Q: The target is the stress-response A/B barrel domain-containing protein from Eubacteriales: MIRHMIFWNLAEENADRVETERFLKETFAAMVGAVPGLRAAHIGFDQWLGTHGVGLSCDLDSMEALAAYQDYPPHVAFKRWAKVHLKDRCCVDLEVAE

The starting antibody Fv, with heavy (HC) and light (LC) chains each numbered sequentially, is: VH: EVKLHQSGAELVNPGASVKISCKAPGYNVRVNLWEWVKQRPGHGLEWIGEIMPGIGLINYNEKFKDKATFTADTSSNTAYMQLSSLTSDDSAVYYCAKSGSQYWGQGTTVTVSS VL: DIELTQSPSSMYASLGERVTITCKASQDIGKVLNWFQQKPGKSPKTLIYHASLLEDGVPSRFSGSGSGQDYSLIISSLEFEDMGIYYCLQYRSLPWTFGGGTKLELK

The predicted pose of the binder on its target:
Amino acid sequence: MIRHMIFWNLAEENADRVETERFLKETFAAMVGAVPGLRAAHIGFDQWLGTHGVGLSCDLDSMEALAAYQDYPPHVAFKRWAKVHLKDRCCVDLEVAE
Amino acid sequence: EVKLHQSGAELVNPGASVKISCKAPGYNVRVNLWEWVKQRPGHGLEWIGEIMPGIGLINYNEKFKDKATFTADTSSNTAYMQLSSLTSDDSAVYYCAKSGSQYWGQGTTVTVSS
Amino acid sequence: DIELTQSPSSMYASLGERVTITCKASQDIGKVLNWFQQKPGKSPKTLIYHASLLEDGVPSRFSGSGSGQDYSLIISSLEFEDMGIYYCLQYRSLPWTFGGGTKLELK
Repeated sequence: MIRHMIFWNLAEENADRVETERFLKETFAAMVGAVPGLRAAHIGFDQWLGTHGVGLSCDLDSMEALAAYQDYPPHVAFKRWAKVHLKDRCCVDLEVAE
Repeated sequence: EVKLHQSGAELVNPGASVKISCKAPGYNVRVNLWEWVKQRPGHGLEWIGEIMPGIGLINYNEKFKDKATFTADTSSNTAYMQLSSLTSDDSAVYYCAKSGSQYWGQGTTVTVSS
Repeated sequence: DIELTQSPSSMYASLGERVTITCKASQDIGKVLNWFQQKPGKSPKTLIYHASLLEDGVPSRFSGSGSGQDYSLIISSLEFEDMGIYYCLQYRSLPWTFGGGTKLELK
């Protein structure tokens, strides 16, 4: 299993956090079950002392599933949104024992 | 199972307009990417375009930019395609699809009378 | 626009036979291609996502392979319900484009 982890900050300090969090959670919830091999997706705001304000964790069956997720059209559309609303992106892909 | 529900068949006069609806129960219209496709015998399948309402994304195939208009209504949770100035060339089955054409509606037959 | 050329345009095959359908893109599409089946009078049903990933509920006799410009849909052992028309779709670039279809009929 591959755990795909991505972190950002909001591009604007005073962004509407309630609506932004709702949009993010609904968007990624809609991808689970639609992308073959995407087992789970969890997105939300940092609750403590993180270096980034927003985190996403996705669990994928394989590197093939991760590639399909990257090219999944709603995800491609999300990346366009993220270019305007998110910044400071960093990520890691971990191999995780099942 | 994901099921897309489209509005019913239309029989219309030349020059009229039609509006086709597409709904996926349990899925939020704002956060989904909706594709529209035309199918005619002898012309295969043609991508009309797409809409993702929550981010204001709309892309039309150049062939259809003056024919089709995409909208969405969050209160009814429904995506729409309007076809204008209908001619016999517009007689076809029209599909909505979501998730990159992974899930397809049942199709809407539009027949433009001669 | 990216052109997809399917081969063959039609074919006959026997039950239990291995069937291969190909789709050639006019440029590298990086596996950003789906395969779907359409039976007479029915809506399309996606079989393979992103060149090689089997959709839920699709029988394991279906598989997909390929990269770059060259892609294949394979049915390992043909069954009666596999009759219909098979299409490829690229979604790498706008506008999205479809192959011309392959009509599969039983002998």

A: Every structure and outcome here is a prediction, and none rests on binding measurements.

Q: The first design combines HC I55L and LC Y91S. HC I55, in CDR-H2, rests against target F23, A77 and W81, and LC Y91, in CDR-L3, against target P73. How does it fare?

A: It ranks worse than the start, which remains the parent. Leucine keeps the same partners, but serine hardly reaches P73. Losing an aromatic ring against proline is the likelier cost, though neither replacement is isolated.

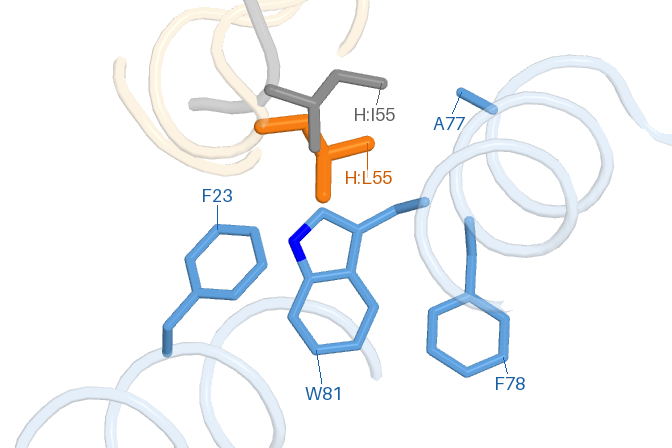
HC I55L near target F23, A77 and W81, with the old side chain gray, the new one orange and target residues blue. Throughout, dashed lines are the polar contacts of just the one model drawn; the discussion ignores those that don't recur across predictions.

Q: What about HC S99G? This CDR-H3 serine touches and hydrogen-bonds to target Y72.

A: The design ranks better and becomes the parent. Glycine only grazes Y72 and P74, while LC Y49 gains a hydrogen bond to the Y72 backbone. Removing the side chain may let the target settle closer.

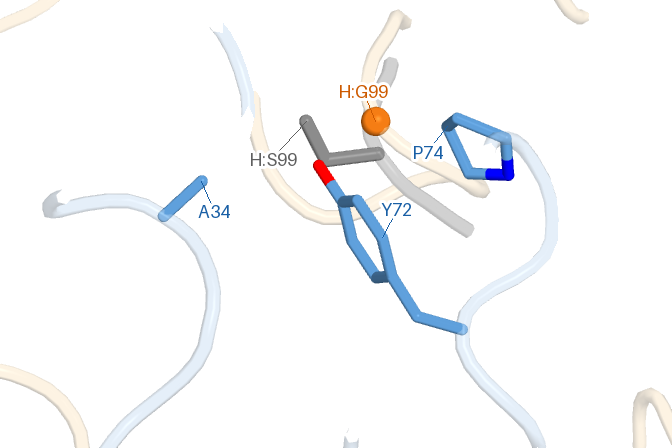
HC S99G beside target A34, Y72 and P74.

Q: Next come HC L33M and G99S with LC V32G and Y91G. HC L33 contacts target P73 and P74, HC G99 grazes Y72 and P74, LC V32 meets D71, and LC Y91 meets P73.

A: Together they rank far worse, with no reliable placement on the target. The glycines probably strip away support around D71 and P73, but the blame cannot be divided.

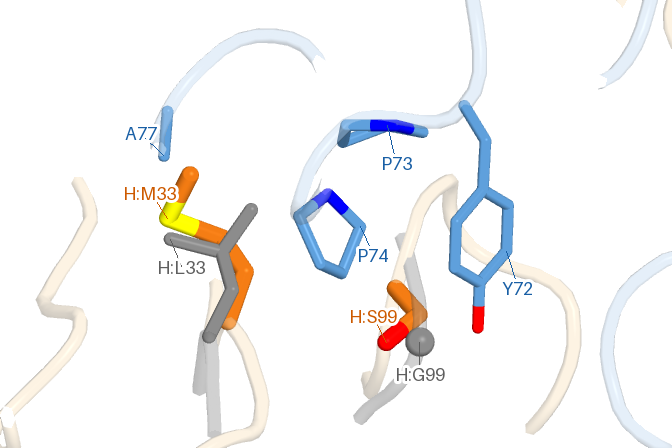
HC L33M and G99S near target Y72, P73 and P74.

Q: And HC G100Y with LC L54I? The CDR-H3 glycine lies lightly against target P73 and P74, and the CDR-L2 leucine against P36.

A: This pair ranks worse. Tyrosine finds no stable contact, and isoleucine still only brushes P36. HC position 100 may be poorly placed for a side chain.

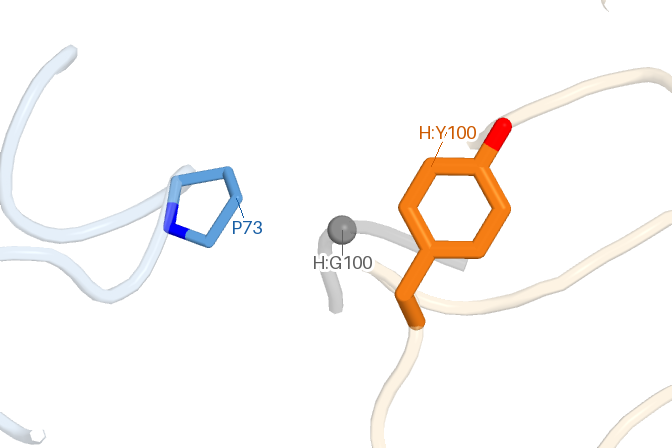
HC G100Y beside target P73.

Q: Suppose HC L33V and G100W join LC H50M and L53W. Both HC residues border target P73 and P74. In CDR-L2, LC H50 touches A68 and hydrogen-bonds to D71, while LC L53 touches E64.

A: The result ranks far worse, and its pose is uncertain. Methionine cannot reproduce histidine's hydrogen bond, and the tryptophans may crowd the interface, but these are inferences.

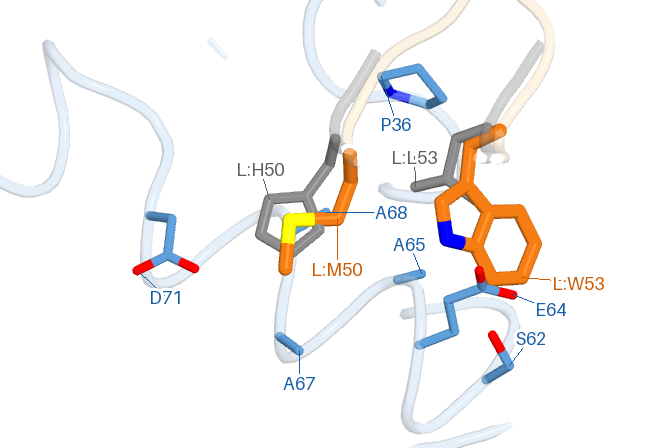
LC H50M and L53W, laid onto the earlier design's pose, near target E64, A68 and D71.

Q: What happens with HC G100I and LC Y49R? HC G100 skims the target's P73 and P74. Framework LC Y49 contacts P36, A68 and Y72, hydrogen-bonding to the backbones of the latter two.

A: It ranks worse than the parent. Isoleucine reaches P73, while arginine keeps P36 and bonds to the A34 backbone instead. Bulk at HC 100 or a partly buried charge could be responsible.

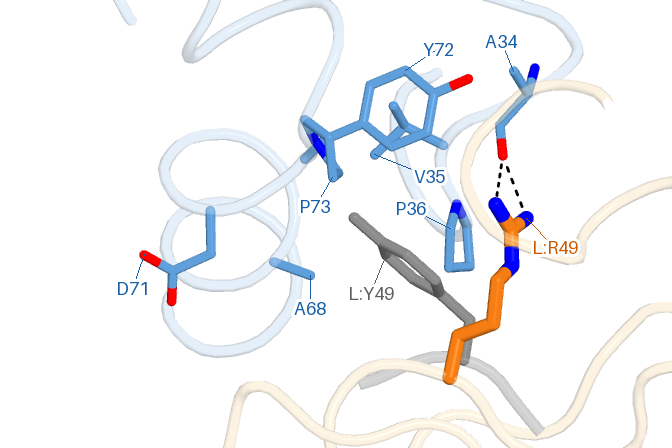
LC Y49R among target A34, P36, A68 and Y72.

Q: Another design pairs LC Y49I with LC L94S. The tyrosine has those same contacts, and the CDR-L3 leucine has no consistent target partner.

A: This one ranks better and is the new parent. Isoleucine retains only P36, serine makes no lasting contact, and HC Q102 gains a hydrogen bond to target Y72. A compact hydrophobic group may suit P36, although the contacts don't clearly explain the gain and either replacement could contribute.

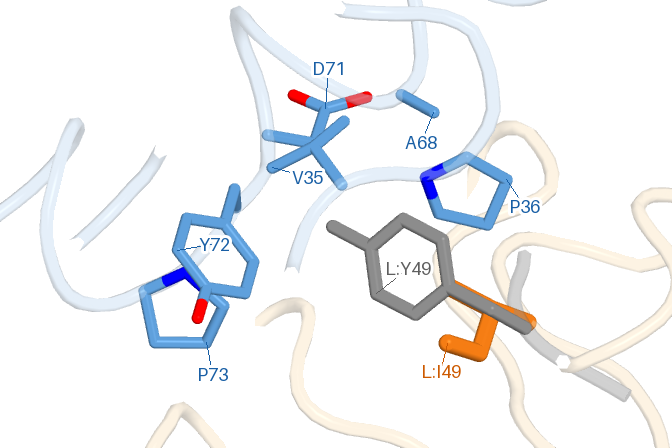
LC Y49I near target P36, A68 and Y72.

Q: How about HC Y103F, where the CDR-H3 tyrosine just brushes target G33 and A34?

A: The ranking is about the same, so the parent stays. Phenylalanine leans on A34, and the hydroxyl appears dispensable.

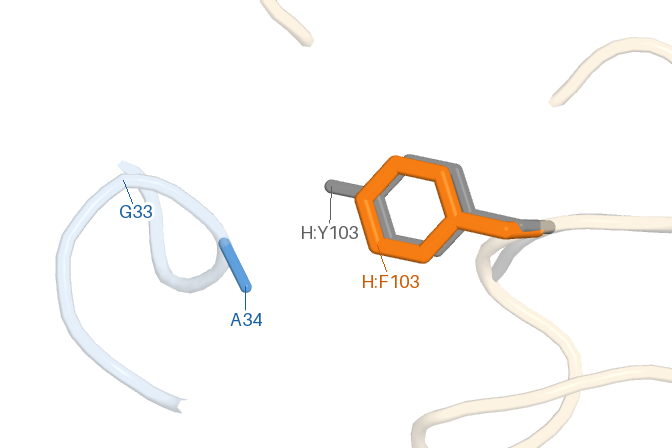
HC Y103F beside target G33 and A34.

Q: And LC K31H? This CDR-L1 lysine has only slight contact with target E64.

A: It comes out roughly level and is not kept. Histidine has no steady partner, and LC S52 and L53 lose their contacts with E64, suggesting that this edge contributes little.

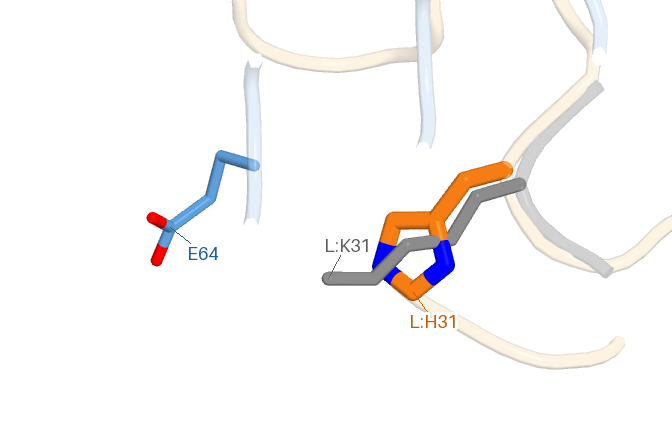
LC K31H near target E64.

Q: Take HC N32R with LC H50P. The CDR-H1 asparagine grazes target A30, while the histidine lies against A67, A68 and D71, hydrogen-bonding to D71.

A: The combination ranks far worse, without a dependable pose. Proline cannot donate that hydrogen bond and may distort the loop, though the long, charged arginine could also interfere.

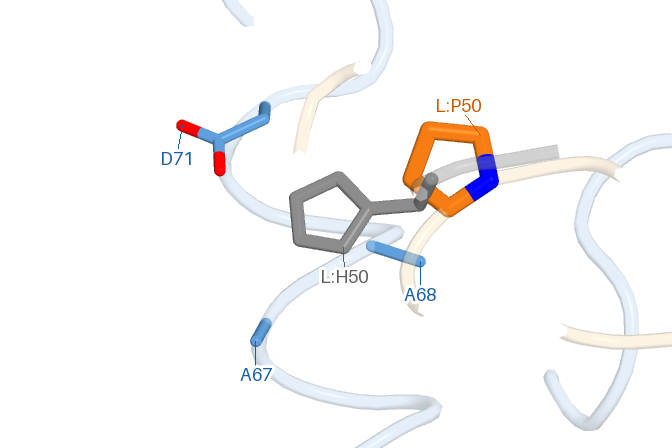
LC H50P, laid onto the earlier design's pose, beside target A67, A68 and D71.

Q: What of HC N28S, G54W, I55V and Y103F together? HC N28 hydrogen-bonds to target E26, HC G54 skims F23, HC I55 contacts F23, A77 and W81, and HC Y103 brushes G33 and A34.

A: The design ranks better, and all four replacements carry forward. Tryptophan nestles against F23, L24 and W81 and hydrogen-bonds to T27. Valine keeps W81, serine merely grazes E26, and phenylalanine has no regular contact. Covering that hydrophobic patch with a large ring plausibly drives the gain, perhaps with valine making room, but tryptophan is not tested alone.

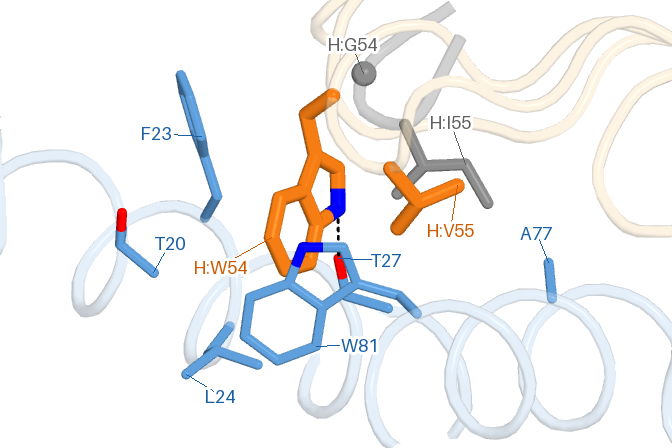
HC G54W and I55V among target F23, L24, T27 and W81.

Q: What does HC G100K do alone, at the glycine bordering target P73 and P74?

A: It ranks far worse. Lysine reaches P73, but HC W54 loses its hydrogen bond to target T27. A side chain here probably shifts the fit, consistent with every design that replaces this glycine ranking worse.

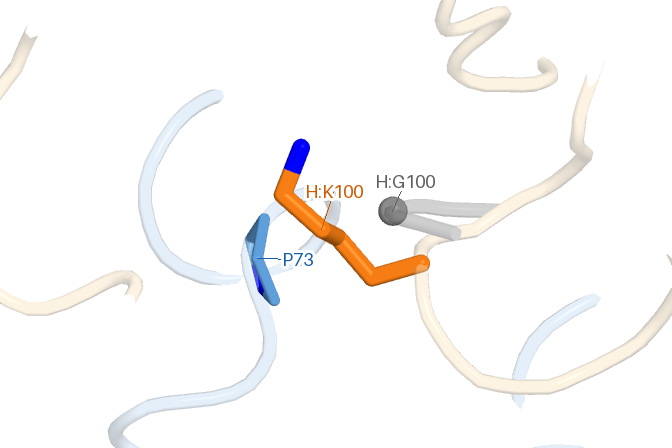
HC G100K beside target P73.

Q: And HC L33V alone, in CDR-H1, where leucine rests on target P73 and P74?

A: Valine ranks worse, despite touching both prolines. The contacts don't explain this; leucine's shape may simply fit more snugly.

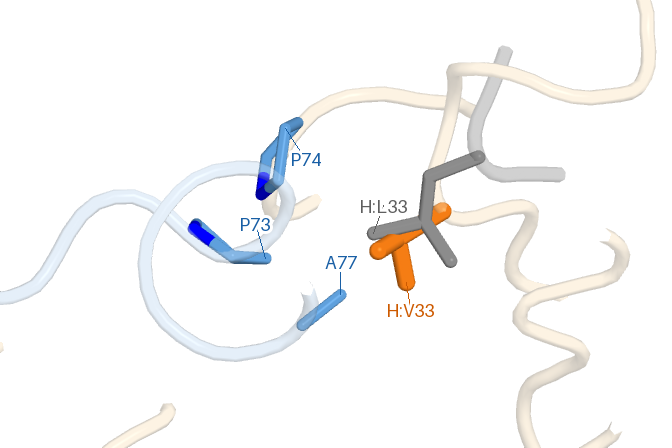
HC L33V near target P73, P74 and A77.

Q: In CDR-H2, HC L57 now sits at the fringe of target A77 and R80. How does HC L57M compare?

A: There is little change in rank, and leucine stays. Methionine makes fuller contact with both residues, apparently to little benefit at this margin.

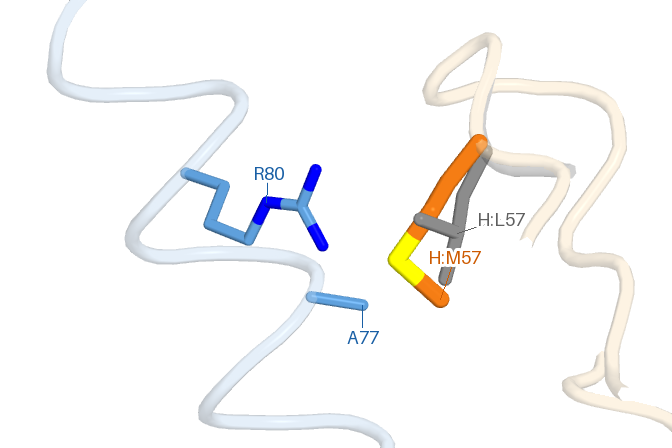
HC L57M beside target A77 and R80.

Q: Consider HC L33I with HC L57F. The first leucine covers target P73 and P74, and the second brushes A77 and R80.

A: These rank far worse. Isoleucine touches both prolines and phenylalanine meets R80, but the bond from HC W54 to target T27 disappears. Like valine, isoleucine branches near the backbone, which may suit HC 33 poorly; the added ring could also contribute.

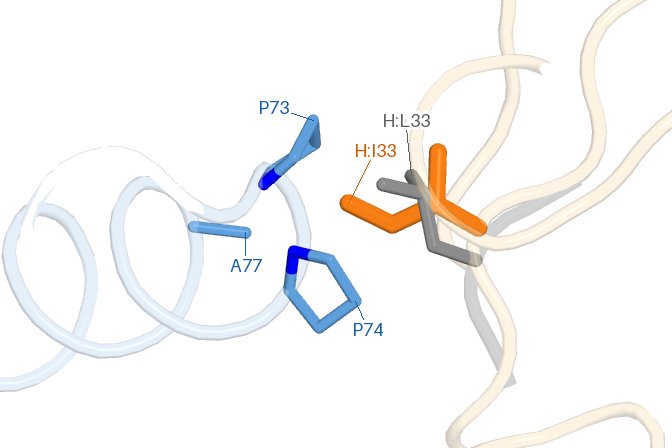
HC L33I near target P73, P74 and A77.

Q: What if HC W54G and LC I49Y restore starting residues? The tryptophan contacts target F23, L24 and W81 and bonds to T27, while the isoleucine touches P36.

A: The design ranks worse. Tyrosine regains its backbone hydrogen bonds to A68 and Y72, but glycine scarcely reaches F23 and W81. Uncovering that patch is a likely cost, though the two effects are not separated.

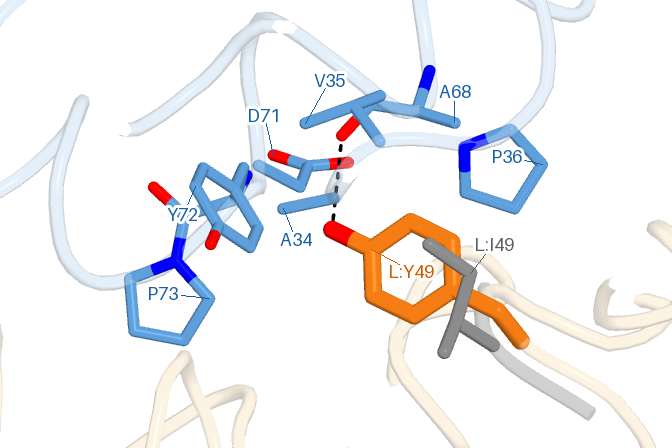
LC I49Y near target P36, A68 and Y72.

Q: And LC I49V with LC L53V? Both original side chains touch target P36, and the leucine also meets E64.

A: With both shortened, it ranks worse. The partners are unchanged, so looser packing around P36 is only a guess.

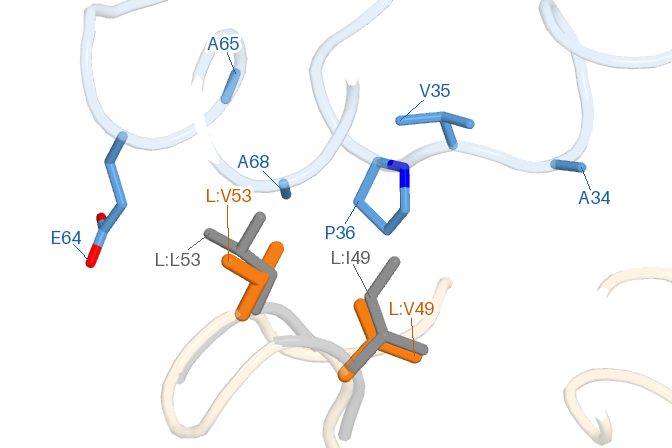
LC L53V and I49V near target P36 and E64.

Q: How do HC V31I and LC Y91T fare? The CDR-H1 valine lies against target F23 and E26, and the tyrosine against P73.

A: They rank worse as well. Isoleucine keeps both partners, whereas threonine makes only faint contact with P73. This echoes the serine design and suggests the ring matters, although LC 91 never changes alone.

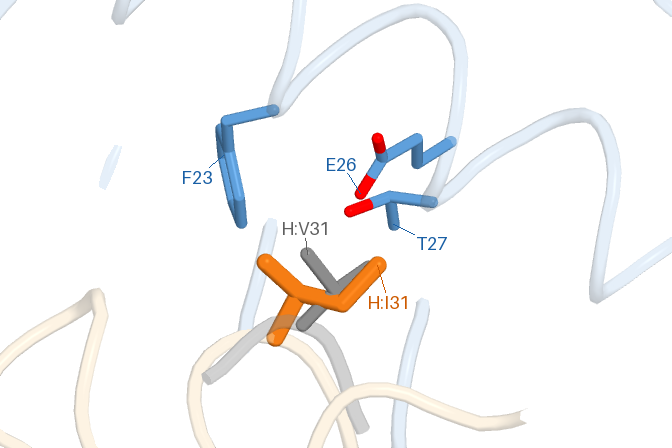
HC V31I beside target F23, E26 and T27.

Q: Which design is best overall?

A: The one carrying HC N28S, G54W, I55V, S99G and Y103F with LC Y49I and L94S. It ranks far better than the start, with a confidently predicted interface.

Its sequence is: VH: EVKLHQSGAELVNPGASVKISCKAPGYSVRVNLWEWVKQRPGHGLEWIGEIMPWVGLINYNEKFKDKATFTADTSSNTAYMQLSSLTSDDSAVYYCAKGGSQFWGQGTTVTVSS VL: DIELTQSPSSMYASLGERVTITCKASQDIGKVLNWFQQKPGKSPKTLIIHASLLEDGVPSRFSGSGSGQDYSLIISSLEFEDMGIYYCLQYRSSPWTFGGGTKLELK

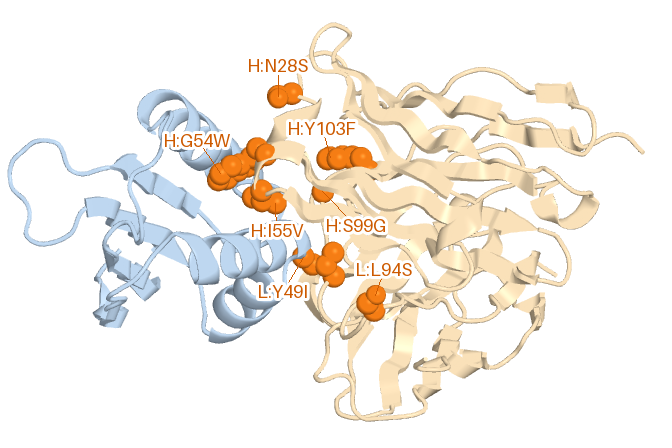
The final complex, with the target pale blue, the binder pale orange and side chains that differ from the start as orange spheres.

Q: What does this target want from a binder?

A: The predictions favor hydrophobic cover on the target's helices. Its F23, L24 and W81 patch suits a large aromatic at HC 54 that can also hydrogen-bond to T27, flanked by HC V31 and V55. Its P73 and P74 suit leucine at HC 33, with the rings of LC Y91 and W96 against P73 and glycines at HC 99 and 100. Target P36 takes the aliphatic LC I49 and L53. Polar contacts include LC H50 with target D71, the HC G99 backbone with Y72, and a salt bridge from HC R30 to E19, although target R22 puts a like charge nearby.

The predictions argue against side chains at HC 100 and against valine or isoleucine at HC 33. Less certainly, since those replacements come in groups, they disfavor replacing LC H50, shrinking LC Y91 or shortening both side chains around P36. Extra contact at the margins, near target A34 or R80, brings no predicted gain by itself.